Side-chain swaps in an antibody Fv against a glycosyltransferase

Target, a glycosyltransferase or one domain of it: MAKLGIVLATYNEAGNLPVLVETLEELLASADFRVFVVDDNSPDGTSEVAKGLASRYGNISLITRPGKLGLGSALRDGMSAALADGCAYVLTMDADLSHAPQDVPRLLGL

Starting Fv, with heavy (H:) and light (L:) chains each numbered sequentially: VH: EVQLQQSGAELVRPGALVKLSCKASGFKHTRGQMHWVKQRPEQGLELIGWILPYNDNIIYDPKFQDKASITADTSSNTAYLQLSSLTSEDTAVYYCARPNLLMTLYWGQGTTLTVSS VL: DIKMTQSPSSMSASLGESVTITCKASRDITNFLSWYQQKPWKSPKTLIYYTSRLADGVPSRFSGSGSGQDYSLTISSLESDDTATYYCLQELEDPYTFGSGTKLELK

Computed backbone of the complex, before any changes:
């Protein structure tokens, strides 16, 4: 299967991010994918959480930005990183679970 | 049912080498770390290290760097702990542990290693 | 390495009481702290992960709290089945490190 990039734009998502990442790892167990966390220097320690997740799962990258620079620019930075990493498909989603991660396998024909 | 099944008890002589195994089943993915933990009789838990089979990244606690070798075989979902130059200090129960959620570890049953002179 | 200072090393308490066990990290571990229960001759069992989240099947009388360097496990309404040794673990920075354990006995 072609490599998938998942871009997560985060601000103050330290609590939600671990659950979302583990859910993606389970749902996409058979897929070749990488998660790109784009964090806008969250005061709640989201970047530190993302670093811990990257240590635990070999397919997570963290992009830390100096502050809240808008959702569109966060998604653009994440998509640029995914394309540079060789991802053939890029999916964006919010880290606050407002998107249904259960839908990702269906969208990819899994 | 997720399960970590560890190899059986070992009785070995000082100076020997032993290889312990831990087979994972029922997990939905293989992108998680496999941990090895030592517990000497009546003592606390000590991390030996972990392997991330997805990319073969391995981390050791420095005090085990020259004692332990951690490997994995992804085709069999099995991790291994090799211990060398065994002494009485190596007599312990050895556990493997693997996350199913972040920091939620599933533990194997433990393997008792006895090093006797 | 991050050092975990766990206290007390042992304690006794009566059925129905509440107890609190603490772990202090040598550096901010940003809530990457879990708690484990180990009964004699058994494998450890996860109680709490990410500071305050209960593992599946763990009763709500177990609770975790803390932030930064200071974390605690509280066990309310103690039952005889709670006789065990309890460990914290930090999983922010390699090598991950356990606390020294707290042995809890019911009177």
């Amino acid at each position: 299967m072609a490599k998938l990039g998942i871009v997560l734009a985060t601000y103050n998502e330290a609590g939600n991010l671990p659950v979302l990442v583990e859910t993606l790892e389970e749902l996409l167990a058979s897929a070749d994918f990488r998660v790109f966390v784009v964090d806008d220097n969250s005061p709640d320690g989201t970047s530190e959480v993302a670093k811990g997740l990257a240590s635990r799962y070999g397919n997570i990258s963290l992009i830390t930005r100096p502050g809240k620079l808008g959702l569109g620019s966060a998604l653009r930075d994440g998509m640029s990183a995914a394309l540079a990493d060789g991802c053939a498909y890029v999916l964006t989603m919010d880290a606050d679970l407002s998107h249904a991660p259960q839908d990702v396998p269906r969208l990819l024909g899994l | 049912e997720v399960q970590l099944q560890q190899s059986g008890a070992e009785l070995v002589r000082p100076g020997a080498l032993v290889k312990l195994s831990c087979k994972a089943s029922g997990f939905k993915h293989t992108r998680g770390q496999m941990h090895w933990v030592k517990q000497r009789p009546e003592q606390g838990l000590e991390l030996i290290g972990w392997i991330l089979p997805y990319n073969d990244n391995i981390i050791y606690d420095p005090k085990f760097q020259d004692k332990a070798s951690i490997t994995a075989d992804t085709s069999s979902n099995t991790a291994y702990l090799q211990l060398s130059s065994l002494t009485s200090e190596d007599t312990a129960v050895y556990y493997c542990a693997r996350p199913n959620l972040l920091m939620t570890l599933y533990w194997g049953q433990g393997t008792t290693l006895t090093v006797s002179s | 390495d991050i050092k975990m200072t766990q206290s007390p090393s042992s304690m006794s308490a009566s059925l129905g009481e509440s107890v609190t066990i603490t772990c202090k990290a040598s550096r901010d571990i940003t809530n990457f702290l879990s708690w484990y229960q180990q009964k004699p001759w058994k494998s450890p069992k996860t109680l709490i992960y990410y500071t305050s989240r209960l593992a599946d099947g763990v009763p709500s009388r177990f609770s975790g709290s803390g932030s930064g360097q200071d974390y605690s496990l509280t066990i309310s309404s103690l039952e005889s089945d709670d006789t065990a040794t309890y460990y914290c673990l930090q999983e922010l920075e390699d090598p991950y490190t356990f606390g020294s354990g707290t042995k809890l006995e019911l009177k």

All structures and binding effects here are computed predictions, not measurements.

1. H:Asn100→Lys and H:Leu101→Gly, both in CDR-H3, are together a predicted improvement in binding over the starting design. Lysine brings a positive charge to the edge of target Glu22 and Glu26, where asparagine has no stable contact. Glycine gives up leucine's packing on target Glu22. Charge complementarity or a more flexible loop may explain the gain. The pair becomes the running best.

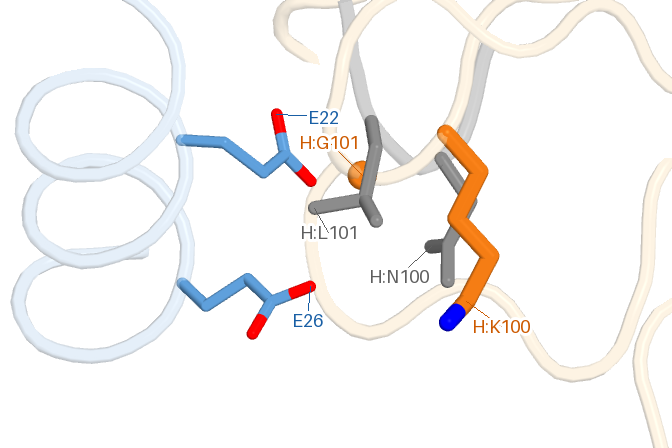
H:Asn100→Lys and H:Leu101→Gly, with old side chains in gray, new in orange, and target Glu22 and Glu26 in blue. The close-ups each come from a single predicted structure, whose polar contacts are dashed; some don't hold up in repeat predictions, and the text doesn't count them.

2. For L:Tyr96→Trp in CDR-L3, the computed verdict on binding is unfavorable. Tyrosine only grazes target Ser55 and Arg56, whereas tryptophan rests against that arginine. However, H:Pro99 loses its own packing there, and H:His29 loses a hydrogen bond to target Glu22. The larger ring may displace its neighbors, and tyrosine stays.

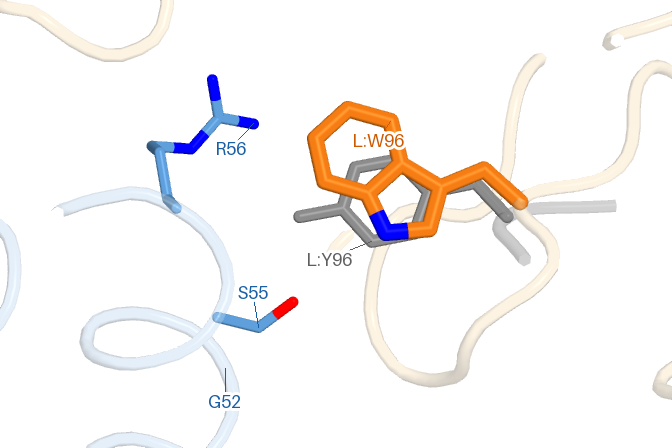
L:Tyr96→Trp beside target Gly52, Ser55 and Arg56.

3. Against the running best, H:Leu102→Pro in CDR-H3 with L:Phe32→Tyr in CDR-L1 is predicted to give a poorer binder. Proline trades leucine's contact with target Pro18 for Val19 and Glu22, while either aromatic ring meets target Val49. Proline may constrain the loop, or the added hydroxyl may suit a nonpolar surface poorly. Neither swap is kept.

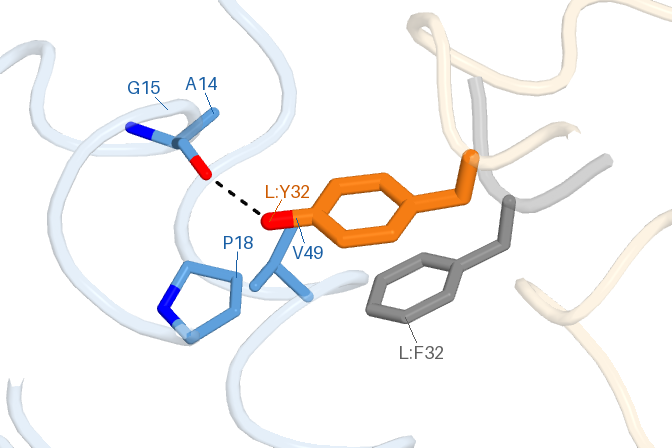
L:Phe32→Tyr with target Ala14, Gly15, Pro18 and Val49.

4. With L:Glu93→Asn introduced in CDR-L3, modelled affinity holds about steady. Neither side chain makes a lasting contact with the target, which probably explains why removing the charge matters little. The backbone of H:Leu102 gains a hydrogen bond to target Arg56 without evident benefit. The running best is unchanged.

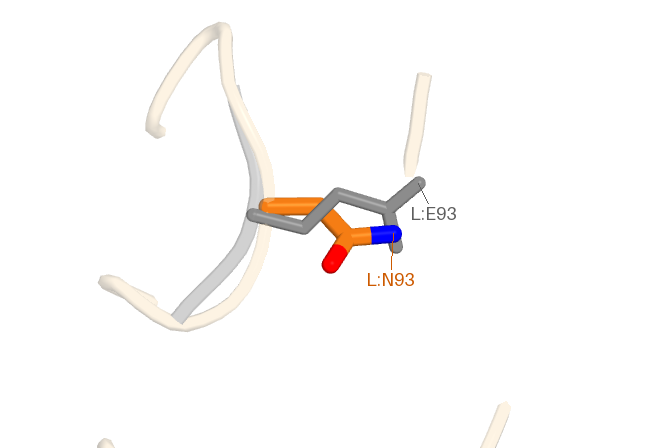
L:Glu93→Asn, with the old binder laid onto the new pose and no target residue near enough to draw.

5. The predicted effect of L:Glu91→Asp in CDR-L3 is stronger binding. The shorter acid loses glutamate's salt bridge to target Arg56, so local contacts do not explain the result. Elsewhere, H:Lys100 gains a salt bridge to target Glu26, and H:Arg31 engages target Ala29 and the backbone of Glu25. The heavy chain may settle more comfortably. This swap is carried forward.

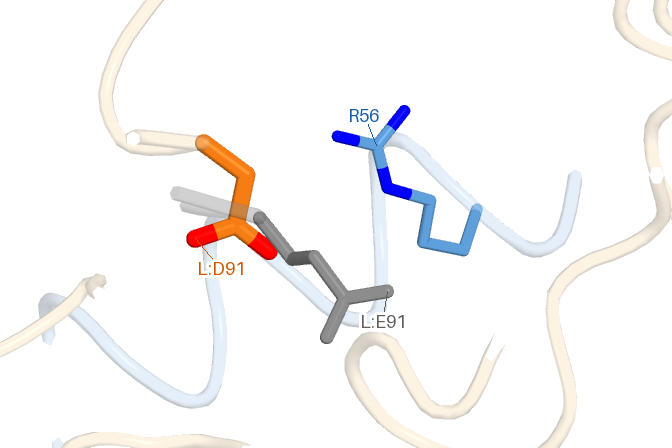
L:Glu91→Asp with target Arg56.

6. For H:Pro99→Thr in CDR-H3 with L:Thr30→Tyr in CDR-L1, the predicted effect on binding is strongly favorable. L:Thr30 only skims target Glu48, but tyrosine lies against target Gly45 and Val49, a surface plausibly suited to a flat ring. Both residues at H:99 just brush target Arg56. The pose shifts: H:Trp50 meets target Ser55, H:Leu102 reaches target Glu22, and the H:Gly101 backbone hydrogen-bonds to target Arg56, while H:His29 leaves target Glu22, Glu25 and Glu26. The swaps' contributions cannot be separated, and both join the running best.

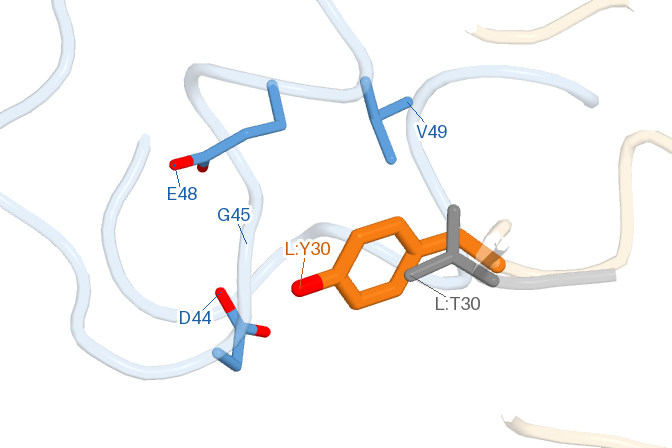
L:Thr30→Tyr near target Asp44, Gly45, Glu48 and Val49, with the old binder laid onto the new pose.

7. In predicted binding, H:Leu102→Trp with L:Asp91→Glu is a setback from the running best. Tryptophan keeps leucine's contacts with target Pro18 and Glu22, reaches Leu53 and Tyr57, and adds hydrogen bonds. However, L:Asp91 forms a salt bridge to target Arg56 in the current pose, and glutamate does not. The H:Gly101 bond to that arginine also disappears. These losses may outweigh the extra packing, and both swaps are dropped.

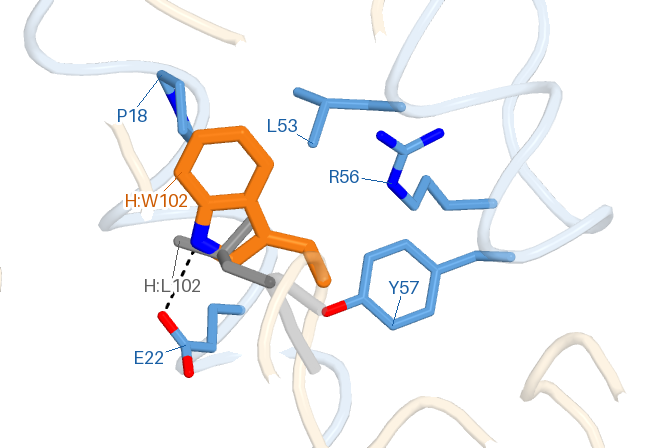
H:Leu102→Trp among target Pro18, Glu22, Leu53, Arg56 and Tyr57.

8. For H:Tyr54→Val in CDR-H2 with L:Tyr30→Gly, the modelled binding verdict is unfavorable. Valine gives up the ring's packing on target Gly58 and Asn59 and merely grazes Tyr57. Glycine leaves target Gly45 and Val49 without their aromatic partner, and the pose shifts. Either ring, or both, may anchor the binder. Both tyrosines remain.

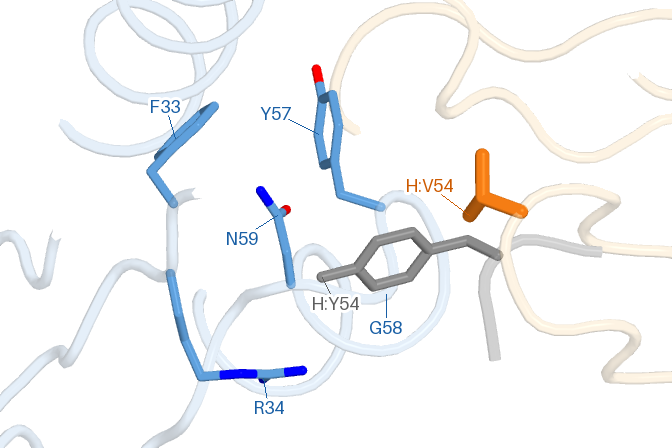
H:Tyr54→Val with target Phe33, Arg34, Tyr57, Gly58 and Asn59.

9. Against the running best, H:Trp50→Phe in CDR-H2 is predicted to leave binding essentially unchanged. Tryptophan sits against target Ser55, which the smaller ring hardly reaches. Close packing on this small polar residue therefore seems to contribute little. Tryptophan is retained.

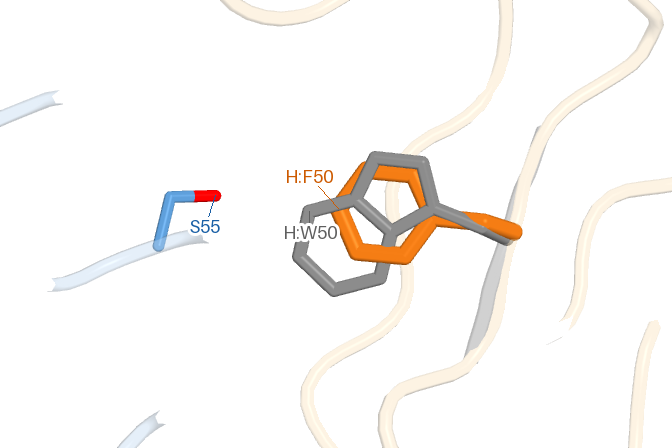
H:Trp50→Phe beside target Ser55.

10. With H:Thr99→Arg and the CDR-L2 swap L:Tyr50→Asp introduced, computed affinity falls. Aspartate gains a salt bridge to target Arg56 but forfeits tyrosine's packing on target Pro18. Meanwhile H:Arg99 presses a like charge against the same arginine, which threonine only brushes. Repulsion, lost nonpolar contact or both could be responsible. The pair is discarded.

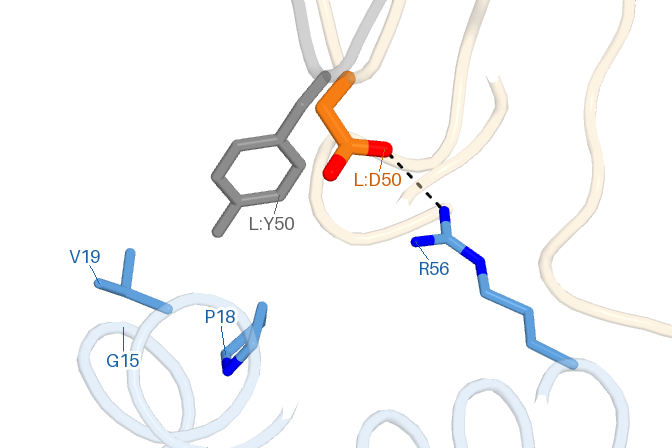
L:Tyr50→Asp with target Gly15, Pro18, Val19 and Arg56.

11. The expected effect of H:Gly101→Asp is weaker binding. Glycine's backbone hydrogen bond to target Arg56 is lost, as is the packing of H:Gln33 on that residue. The new carboxylate lies at the fringe of target Glu22 and Glu26, where it is probably repelled. Glycine stays.

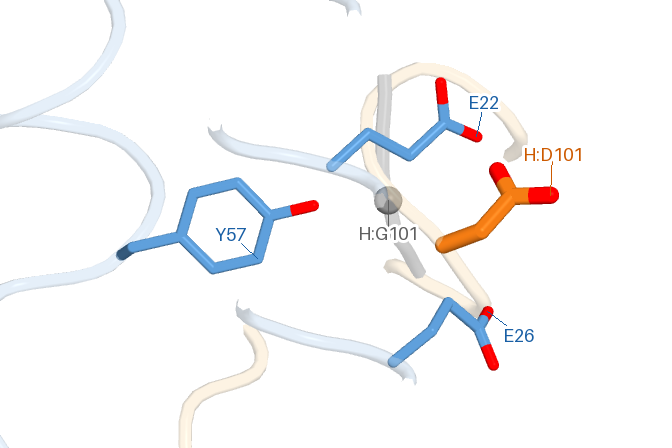
H:Gly101→Asp near target Glu22, Glu26 and Tyr57.

12. For L:Tyr50→Met, the predicted effect on binding is negligible. Methionine touches target Pro18 more lightly than tyrosine does, while L:Tyr30 gains contact with target Glu48. An uncharged, largely nonpolar side chain may be enough here, even without a ring. The running best keeps tyrosine.

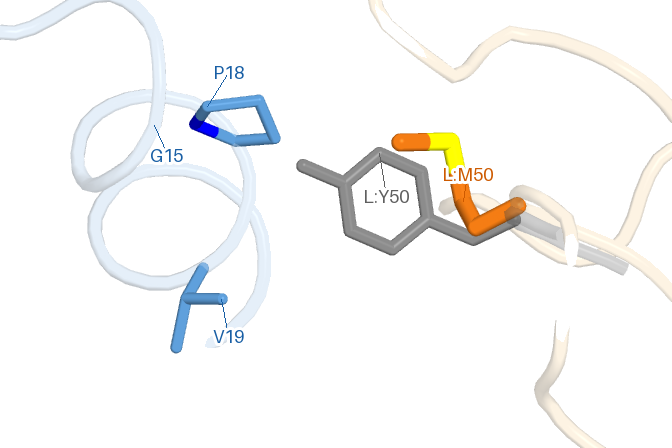
L:Tyr50→Met with target Gly15, Pro18 and Val19.

13. In modelled binding, the framework swap L:Tyr49→Leu with L:Tyr96→Met falls behind the running best. Neither residue at L:49 holds a target contact, and methionine loses tyrosine's light touch on target Ser55 and Arg56. The H:Gly101 backbone bond moves from target Arg56 to Tyr57, suggesting that one or both tyrosines help position CDR-H3. This step is not carried forward.

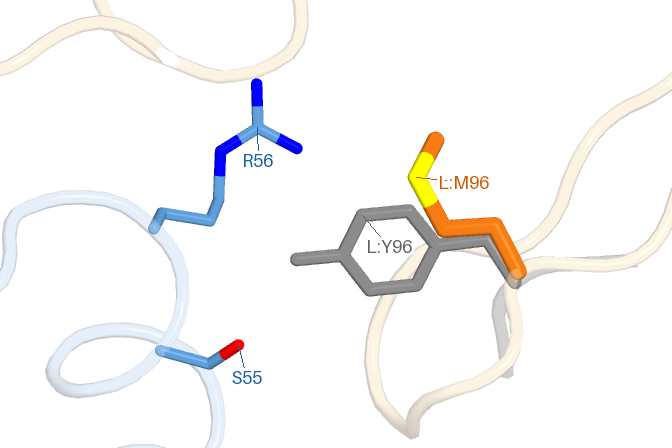
L:Tyr96→Met with target Ser55 and Arg56.

14. For L:Phe32→Glu with L:Asp91→Glu, the computed verdict on binding is unfavorable. Phenylalanine covers target Pro18, Val49 and Leu53, and its replacement abandons this hydrophobic patch for a salt bridge to target Arg56. At L:91, the longer acid loses both the salt bridge and the backbone hydrogen bond to that arginine. The step apparently just relocates an ion pair while sacrificing packing. Neither swap is kept.

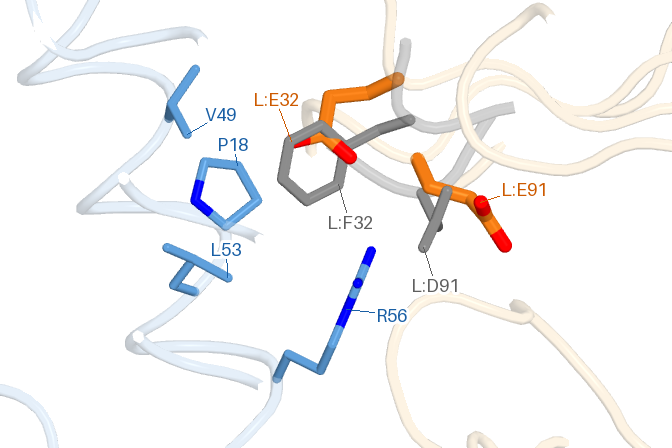
L:Phe32→Glu and L:Asp91→Glu with target Pro18, Val49, Leu53 and Arg56.

15. Against the running best, H:Leu52→Ala in CDR-H2 with H:Thr99→Trp is predicted to give a far poorer binder. Alanine loses leucine's glancing contacts from target Ser55 to Gly58. Tryptophan presses on target Arg56, while H:Gly101 loses its bond there, H:Trp50 leaves target Ser55 and H:Tyr54 leaves target Asn59. Added bulk may pry the interface apart, though losing leucine could also matter. Both swaps are rejected.

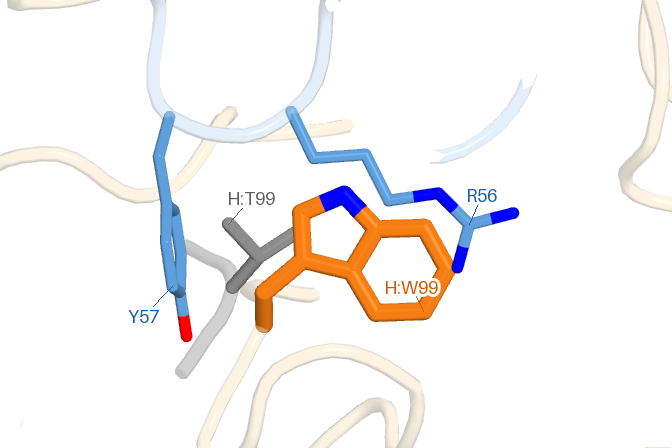
H:Thr99→Trp beside target Arg56 and Tyr57.

The best design overall comes from step 6 and is predicted to bind far better than the start, with a confidently modelled interface. It carries H:Pro99→Thr, H:Asn100→Lys, H:Leu101→Gly, L:Thr30→Tyr and L:Glu91→Asp.

Final design: VH: EVQLQQSGAELVRPGALVKLSCKASGFKHTRGQMHWVKQRPEQGLELIGWILPYNDNIIYDPKFQDKASITADTSSNTAYLQLSSLTSEDTAVYYCARTKGLMTLYWGQGTTLTVSS VL: DIKMTQSPSSMSASLGESVTITCKASRDIYNFLSWYQQKPWKSPKTLIYYTSRLADGVPSRFSGSGSGQDYSLTISSLESDDTATYYCLQDLEDPYTFGSGTKLELK

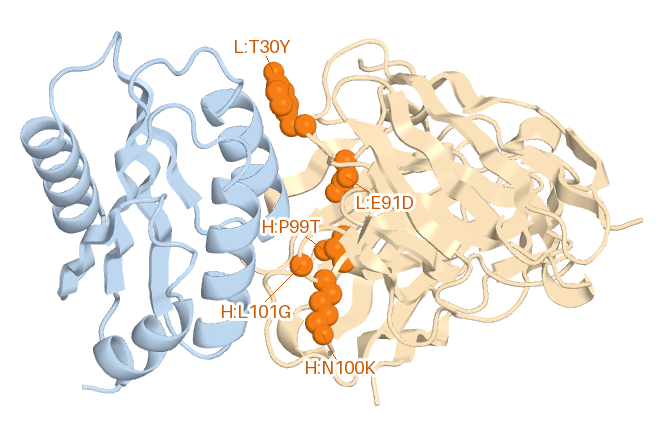
The whole final complex, with the target pale blue, the binder pale orange and side chains that differ from the start as orange spheres.

The predictions favor a binder that surrounds target Arg56 with compact residues: a short acid at L:91, glycine at H:101 for a backbone hydrogen bond, and a small neutral side chain at H:99. They also favor nonpolar cover for the target's helices, with L:Phe32 on Pro18, Val49 and Leu53, H:Leu102 on Pro18, and L:Tyr30 on Val49 and the nearby loop residue Gly45. Another ring, H:Tyr54, covers target Gly58 and Asn59.

Positive charge appears to suit the target's acidic stretch. H:Arg31 pairs with target Glu25 and L:Arg53 with target Glu22, although neither arginine is varied, and H:Lys100 arrives in a favorable pair. H:50, L:50 and L:93 tolerate phenylalanine, methionine and asparagine, respectively.

The predictions disfavor an acid at H:101 and tryptophan at L:96. Less certainly, because the evidence comes from paired swaps, they argue against bulk or positive charge at H:99, proline or tryptophan at H:102, and trading well-seated aromatic rings for small residues or salt bridges.